The surface this nanobody covers joins an acidic loop, several strands and a histidine-bearing helix on its target, a bacterial phage metallopeptidase domain-containing protein. Every structure and binding effect here is computed rather than measured.

Target: MPDIVIDVLRPGRGHRHVVRKRDVEAFIELIPDWAELSRGLSAVILDEGGDCDGYYAAGRVIAICAFERDLVVDRDAEYVRAHAGIFERLGVETEPHAEGALVHFTRGTARAFLLLHVFLHELGHHVDRMTTRSRHDCARGEPFAEAFAFELEERVRAAYFRKIGLD

Starting nanobody: EVQLVESGGGLVQAGGSLRLSCAASGRLFSNSIIGWFRQAPGKERTFVARIRRSSGSTYYADSVKGRFTISRDNAKNTVYLQMNSLKPEDTAIYYCAATEPIGRYSAPEYWGQGTQVTVSS

This is the structural model for those sequences.
């Protein structure tokens, strides 16, 4: 199989890439059935930071975005509640406030979160697109991608910590 | 809901140029990601280029680097694809698409109906 294209773009003002090309390469080796799940995927890009942690672009591109340089992000209560489980599994500290929490990452936990959740979420969108005959966006949407991400994280998490770690 | 309309396709000789436009109707968020894709007869749709609406940051497929330029005019809700040094293998229906991030990651995708580009040898 040809190697997946992985391109690195500028991280943007106030951001840095906590996920590097070699981190993606190592991570995909841990994913069961990667060849099948990634069939038709055009590229993975490490994109500039900003409004999102990652995205699945039209034309079958997964993007993982550069992270806030300070490694502290502000998230609303619904987001924190929905991701409390993985934050706990990674040892990510949350600092509550009236409308959500400040989420305190290290470089290692940010990398782990971007791979074990964000990347897998976007892969879920790709799988949805490749298995659905819709002319619109991924037909099963965010609930499918989130469920896909959490299910696959459970299968991969132990191997991730053993071989890649949280640095 | 966003609708995307491509225009600017046509017949051109090899070595020529065309400029495609993708006009959005409806509200695009400032963080939208707009891309161009193409589908040759009997083949699957492939990535050409994308631009982030917020920063103007661009990314190109290897097959078009140096020949194609994607750009935006946010005031007109329009994204352009300038295609230079066209080759017969660039013949395809060209589609515009928008990814609209939700929360901290993207979900909805909107597609145009496509515009035909034919490059004669």
């Amino acid at each position: 199989m040809p190697d997946i294209v992985i391109d690195v773009l500028r991280p943007g003002r106030g951001h840095r890439h906590v996920v590097r090309k070699r981190d993606v390469e190592a991570f995909i080796e841990l994913i069961p059935d990667w060849a099948e799940l990634s069939r038709g995927l055009s590229a993975v890009i490490l994109d500039e930071g900003g409004d999102c942690d990652g995205y699945y672009a039209a034309g079958r591109v997964i993007a993982i975005c550069a992270f806030e340089r300070d490694l502290v992000v502000d998230r609303d209560a619904e987001y924190v509640r929905a991701h409390a489980g993985i934050f706990e599994r990674l040892g990510v500290e949350t600092e509550p406030h009236a409308e959500g929490a400040l989420v305190h990452f290290t470089r290692g936990t940010a990398r782990a979160f971007l791979l074990l959740h964000v990347f897998l979420h976007e892969l879920g969108h790709h799988v949805d697109r490749m298995t659905t005959r819709s002319r619109h966006d991924c037909a099963r949407g965010e609930p499918f991608a989130e469920a896909f991400a959490f299910e696959l994280e459970e299968r991969v998490r132990a191997a991730y910590f053993r071989k890649i770690g949280l640095d | 809901e966003v609708q995307l309309v491509e225009s600017g396709g046509g017949l051109v000789q090899a070595g020529g140029s065309l400029r495609l436009s993708c006009a959005a109707s409806g509200r695009l968020f400032s963080n939208s990601i707009i891309g161009w894709f193409r589908q040759a007869p009997g083949k699957e749709r492939t990535f050409v280029a994308r631009i982030r609406r917020s920063s103007g940051s661009t990314y190109y497929a290897d097959s078009v680097k140096g020949r194609f330029t994607i750009s935006r005019d946010n005031a007109k809700n329009t994204v352009y694809l300038q295609m230079n040094s066209l080759k017969p293998e660039d013949t395809a229906i060209y589609y515009c698409a928008a990814t609209e991030p939700i929360g901290r990651y993207s979900a909805p995708e909107y597609w145009g109906q496509g515009t035909q580009v034919t490059v004669s040898s």

Numbering is sequential along each chain, not by an antibody scheme. Mutated residues always belong to the binder, and the partners they contact belong to the target. Each variant is built on and compared with the template, the best design so far.

Problem: In CDR3, R104 pairs with target D53 near the like-charged R75, Y105 touches H121, and E109 pairs with R129. What does R104→W/Y105→L/E109→F do?

Solution: The modelled interaction gets stronger, and this becomes the template. W104 lies against D51, C52 and R75, L105 reaches V118 as well as H121, and F109 meets Y56 and A58. Added nonpolar contact may outweigh the lost salt bridges.

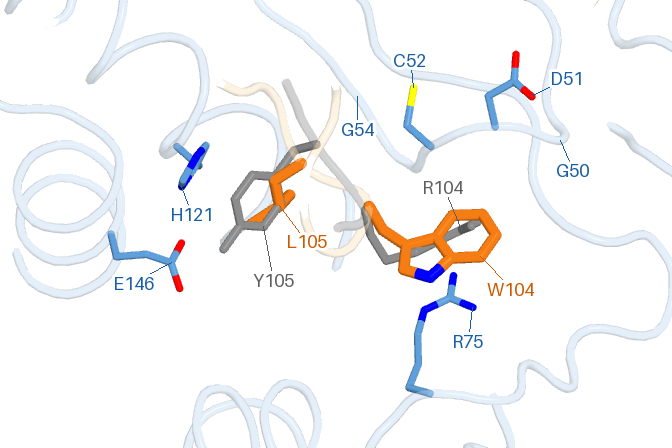
R104→W and Y105→L near target D51, R75 and H121, with old side chains gray, new ones orange and target residues blue. The close-ups each come from a single predicted structure, whose polar contacts are dashed; the discussion ignores those that don't recur across predictions.

Problem: CDR1's I33 touches target Y55, CDR2's R52 pairs with D47 and D51, and F109 rests on Y56 and A58. How does I33→V/R52→Y/F109→L fare?

Solution: It is predicted to bind far worse. No reliable placement emerges, so the new contacts are unknown. Removing a positive charge from beside the acidic loop is a plausible cause.

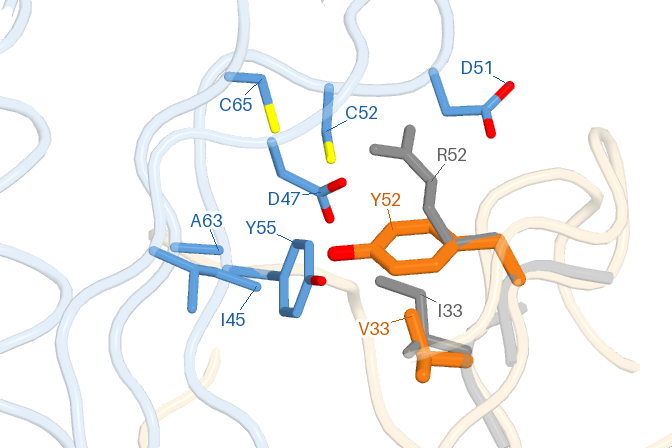
R52→Y and I33→V, laid onto the earlier pose, near target D47, D51 and Y55.

Problem: W104 covers target D51, C52 and R75, L105 touches V118 and H121, and F109 meets Y56 and A58. What about W104→L/L105→V/F109→Y?

Solution: This variant ranks lower. Y109 gains a hydrogen bond to Y56's backbone, but L104 moves to Y79 and H83, losing its backbone bond with D53, and V105 only grazes H121. The smaller side chains probably fill their sites less well.

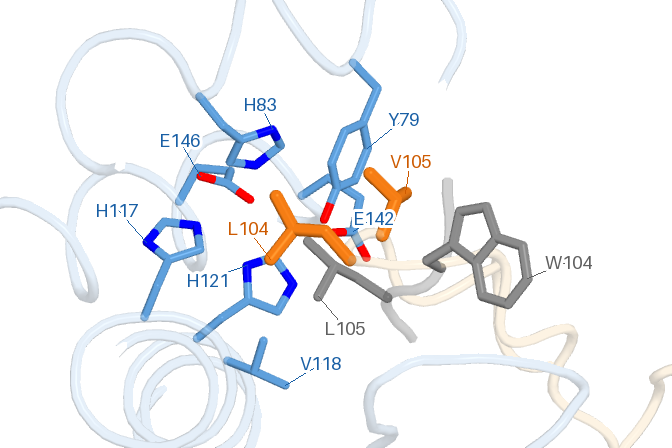
W104→L and L105→V near target Y79, H83, V118 and H121.

Problem: W104 bonds to target D53's backbone, neighboring P108 touches C138, and F109 lies on Y56 and A58. What follows from W104→R/P108→E/F109→E?

Solution: Binding is predicted to improve, making this the template. R104 forms salt bridges with D53 and E68, and E109 regains R129, while E108 finds no lasting partner. Restored charge pairing may help, though no mutation is tested alone.

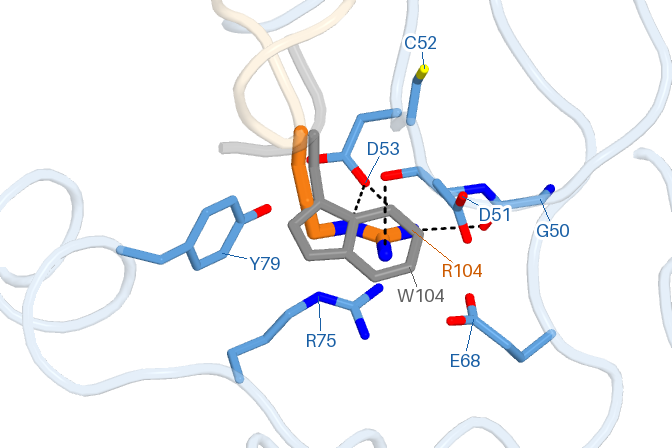
W104→R among target D51, D53, E68, R75 and Y79.

Problem: CDR2's R50 binds target D47 and Y55, CDR3's T99 bonds to A58's backbone, and E109 pairs with R129. How does R50→P/T99→K/E109→M compare?

Solution: The modelled interaction gets much weaker, and the binder repositions. K99 takes over D47 and Y55, P50 touches L9, and M109 touches A57. Lysine apparently cannot make up for two lost salt bridges, and proline may distort the binder's strand.

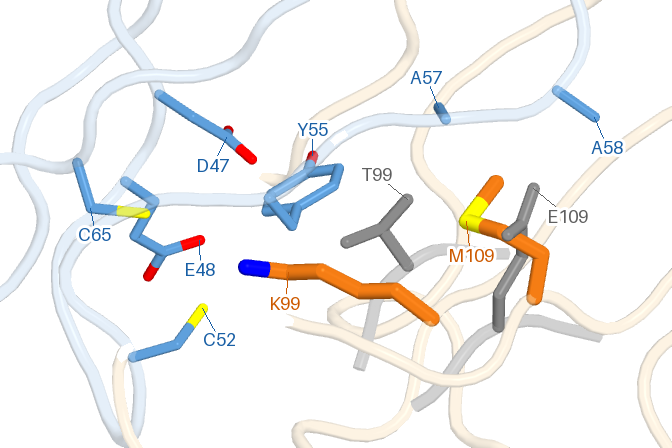
E109→M and T99→K near target D47, Y55 and A57, with the old binder laid onto the new pose.

Problem: R52 pairs with target D47 and E48, A97 at the base of CDR3 grazes A58, and T99 bonds to A58's backbone. What does R52→W/A97→G/T99→A bring?

Solution: A much weaker binder is expected, settling in a different position. W52 turns to L9 and I45, G97 has no steady partner, and A99 touches A57 and A58. Binder R50 also loses D47, suggesting that the hold on the acidic patch gives way.

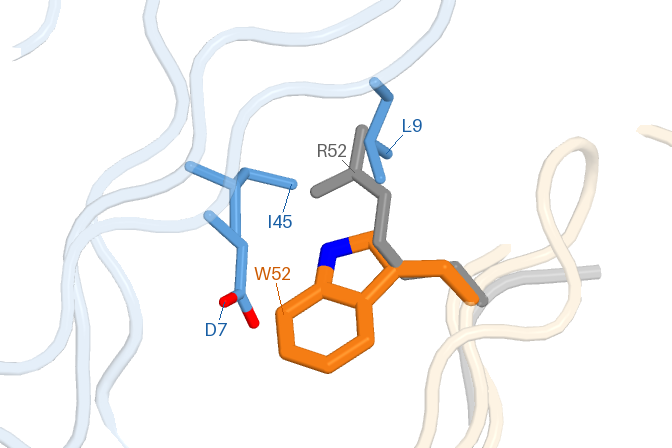
R52→W near target D7, L9 and I45, with the old binder laid onto the new pose.

Problem: R50 binds target D47 and Y55, CDR2's S57 brushes E48, and R104 pairs with D53 and E68. Where does R50→T/S57→D/R104→S rank?

Solution: It ranks far lower. D57 pairs with R10 and S104 hydrogen-bonds to R75, but T50 holds nothing steadily. Two short side chains probably cannot replace the arginines' reach and charge.

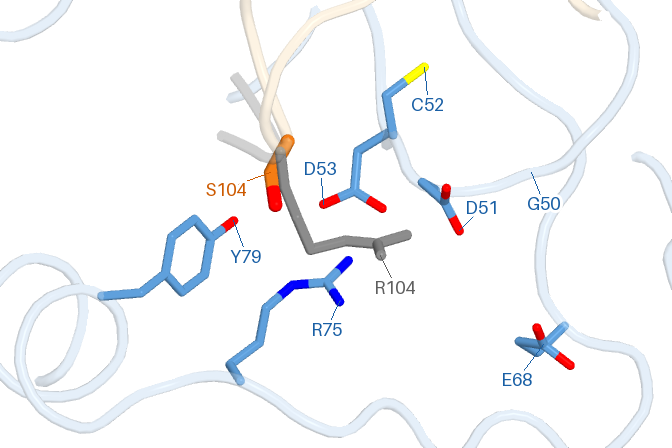
R104→S among target D51, D53, E68, R75 and Y79.

Problem: CDR3's P101 touches target C52, while R104 pairs with D53 and E68 close to R75. What happens with P101→V/R104→W?

Solution: This variant is predicted to bind better and becomes the template. V101 keeps C52, and W104 spreads across D51, C52, D53, R75 and Y79, retaining the backbone bond to D53. The ring may supply broad contact without repelling R75, although valine could share the credit.

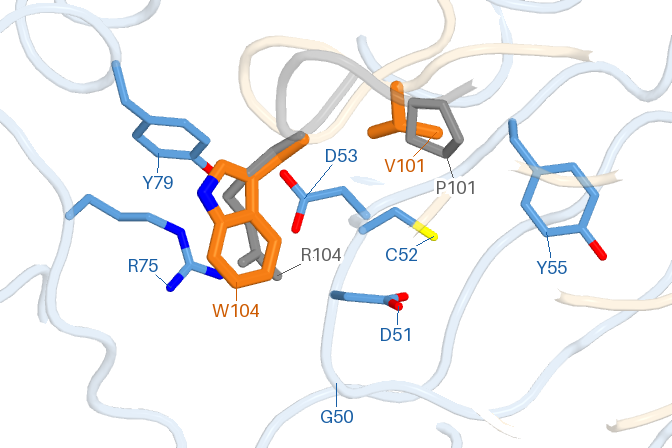
R104→W and P101→V near target C52, D53, R75 and Y79.

Problem: CDR2's S55 bonds to target E48, W104 spans D51 to D53, R75 and Y79, and CDR3's S106 hydrogen-bonds with Y56, H121, E122 and H125. What does S55→H/W104→Q/S106→L do?

Solution: It is predicted to impair binding severely. H55 keeps E48 and Q104 bonds to R75, but Q104 leaves D51 and C52, and L106 merely rests against E142. Less coverage and lost hydrogen bonds probably add up.

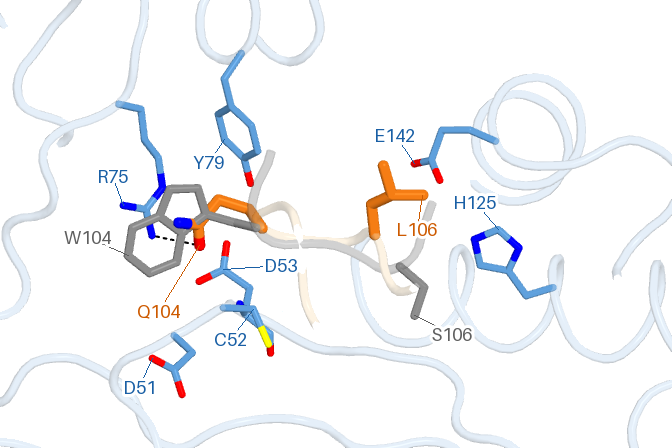
W104→Q and S106→L near target D53, R75, H125 and E142.

Problem: W104 covers the target's acidic loop, L105 touches V118 and H121, and S106 bonds to E122 and its neighbors. How does W104→R/L105→H/S106→D fare?

Solution: The modelled interaction weakens. R104 regains D53 and E68, and H105 bonds to H83 but leaves V118. D106 loses serine's bonds and sits beside E142, where like charges probably repel.

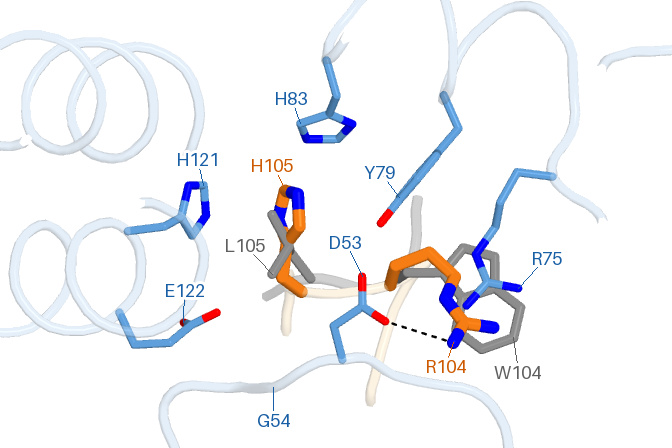
W104→R and L105→H near target D53, R75, H83 and H121.

Problem: S57 lightly contacts target D47 and E48, and E109 pairs with R129. What comes of S57→P/E109→G?

Solution: Predicted binding is far worse, and the binder moves. P57 leans on E48, while G109 has no stable contact. The missing salt bridge may matter, as may altered backbone flexibility in both loops.

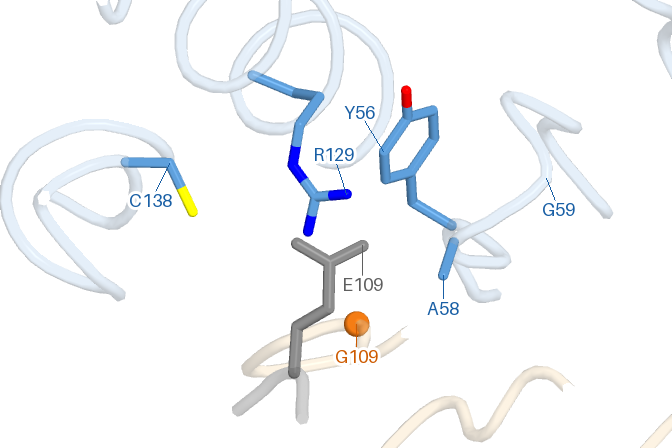
E109→G near target Y56, A58 and R129.

Problem: I33 rests on target Y55, S55 bonds to E48, and E109 pairs with R129. How does I33→N/S55→D/E109→D compare?

Solution: It ranks far lower, with the binder displaced. D109 still pairs with R129 and N33 hydrogen-bonds to Y55. D55, however, puts a negative charge beside E48, a likely source of repulsion.

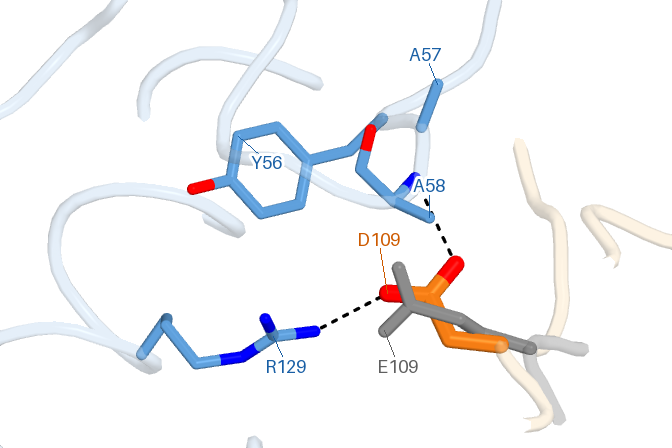
E109→D near target A58 and R129, with the old binder laid onto the new pose.

Problem: CDR2's S54 bonds to target D51, CDR3's G103 skims Y79, and S106 bonds to Y56, H121, E122 and H125. What about S54→R/G103→D/S106→P?

Solution: The variant is expected to be a far weaker binder. R54 bonds to G50's backbone, but D103 approaches the like-charged D76 and P106 makes only faint contact. Repulsion may contribute, along with proline's lack of a hydrogen-bond donor.

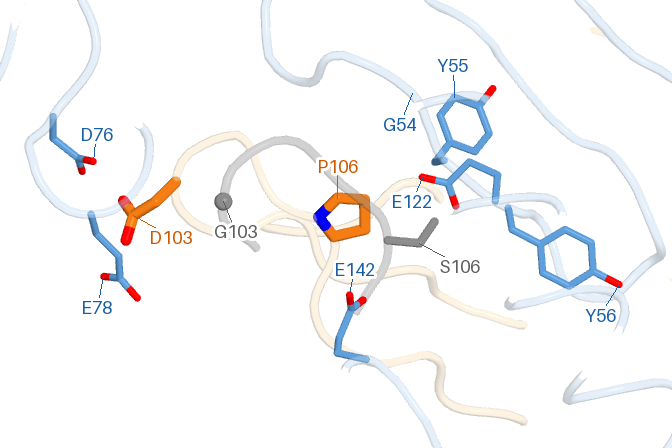
S106→P and G103→D near target Y56, D76, E122 and E142.

Problem: L105 sits against target V118 and H121, and S106 bonds to E122 and its neighbors. What does L105→W/S106→L do?

Solution: It is predicted to bind worse. W105 relocates to Y79, A82, H83 and E146, and L106 touches E142 without serine's bonds. Both may be too bulky for their original sites.

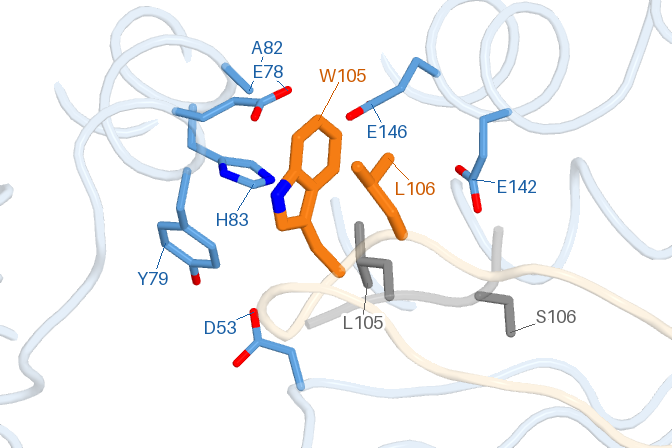
L105→W and S106→L near target Y79, H83, E142 and E146.

Problem: I33 touches target Y55, S57 brushes D47 and E48, and S106 bonds to Y56, H121, E122 and H125. Where does I33→V/S57→V/S106→T rank?

Solution: It ranks about level, so the template stays. Both valines make only light contact, and T106 exchanges serine's bonds for one to E142. Serine's exact network therefore seems replaceable, perhaps because a small hydroxyl side chain finds another partner.

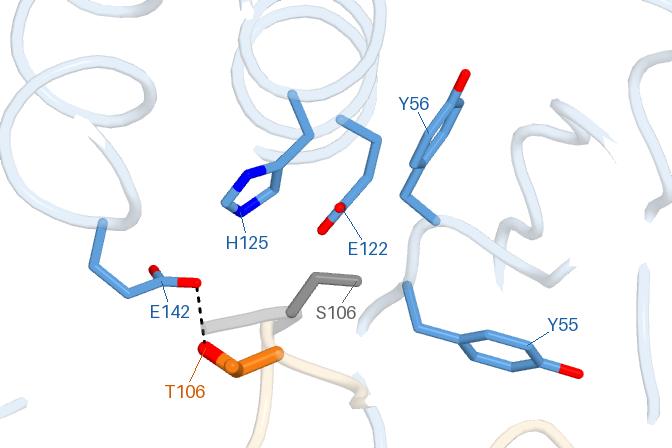
S106→T near target Y56, E122, H125 and E142.

Problem: R52 pairs with target D47 and D51 and contacts E48 and Y55, while T99 bonds to Y56's backbone. What follows from R52→M/T99→K?

Solution: The modelled interaction gets much weaker. K99 preserves the bond to Y56, but M52 only touches D51. Losing arginine's salt bridges is the likeliest explanation, though lysine may also be unwelcome.

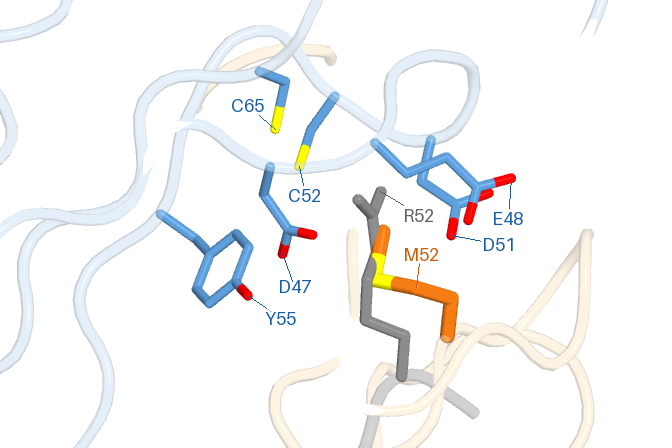
R52→M near target D47, E48, D51 and Y55.

Problem: Y59, beside the CDR2 loop, bonds to target D7 and covers L9 and I45, S106 bonds around E122, and E109 pairs with R129. How does Y59→K/S106→Q/E109→I fare?

Solution: Binding is predicted to suffer greatly. The binder shifts, and none of the new residues keeps a steady contact. Giving up three separate footholds together probably explains the drop.

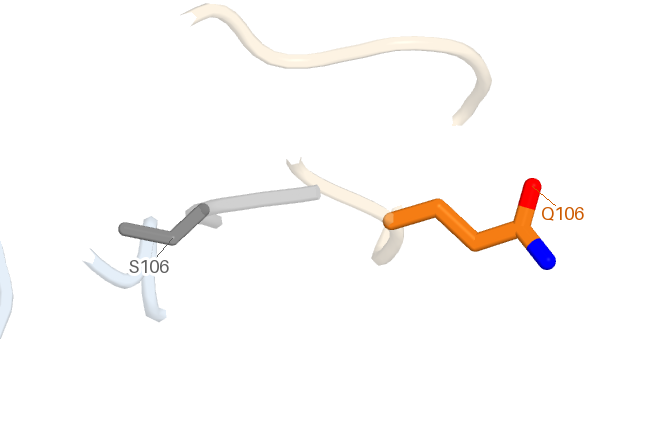
S106→Q, with the old binder laid onto the new pose and no target residue close enough to draw.

The best design is the template produced by P101→V/R104→W. It differs from the start by P101→V/R104→W/Y105→L/P108→E and is predicted to bind far better, with a confidently modelled interface.

Final nanobody: EVQLVESGGGLVQAGGSLRLSCAASGRLFSNSIIGWFRQAPGKERTFVARIRRSSGSTYYADSVKGRFTISRDNAKNTVYLQMNSLKPEDTAIYYCAATEVIGWLSAEEYWGQGTQVTVSS

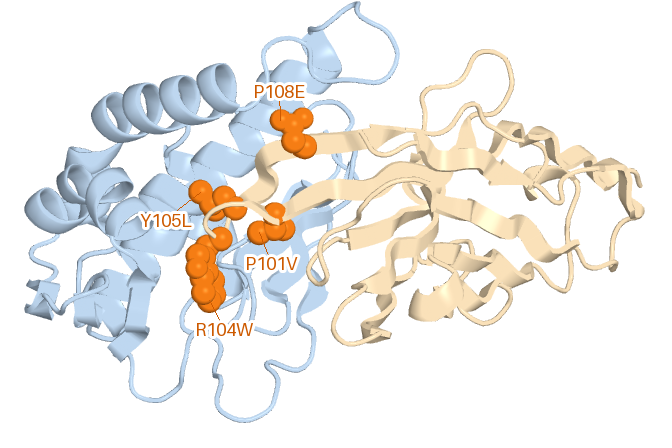
The final complex, with the target pale blue, the binder pale orange and side chains that differ from the start as orange spheres.

The predictions favor arginines at binder positions 50 and 52, facing target D47, E48 and D51, with Y59 covering D7, L9 and I45. In CDR3 they favor a large residue at 104 that keeps the backbone bond to D53: tryptophan alongside V101, though arginine also serves. They prefer leucine at 105 against V118 and H121, and serine or threonine at 106. Glutamate at 109 suits R129, although phenylalanine appears in one improved variant.

Because mutations come in groups, these preferences are inferences. The predictions argue against stripping CDR2 of its arginines, placing bulky residues or proline at 106, and adding negative charge beside target E48, D76 or E142.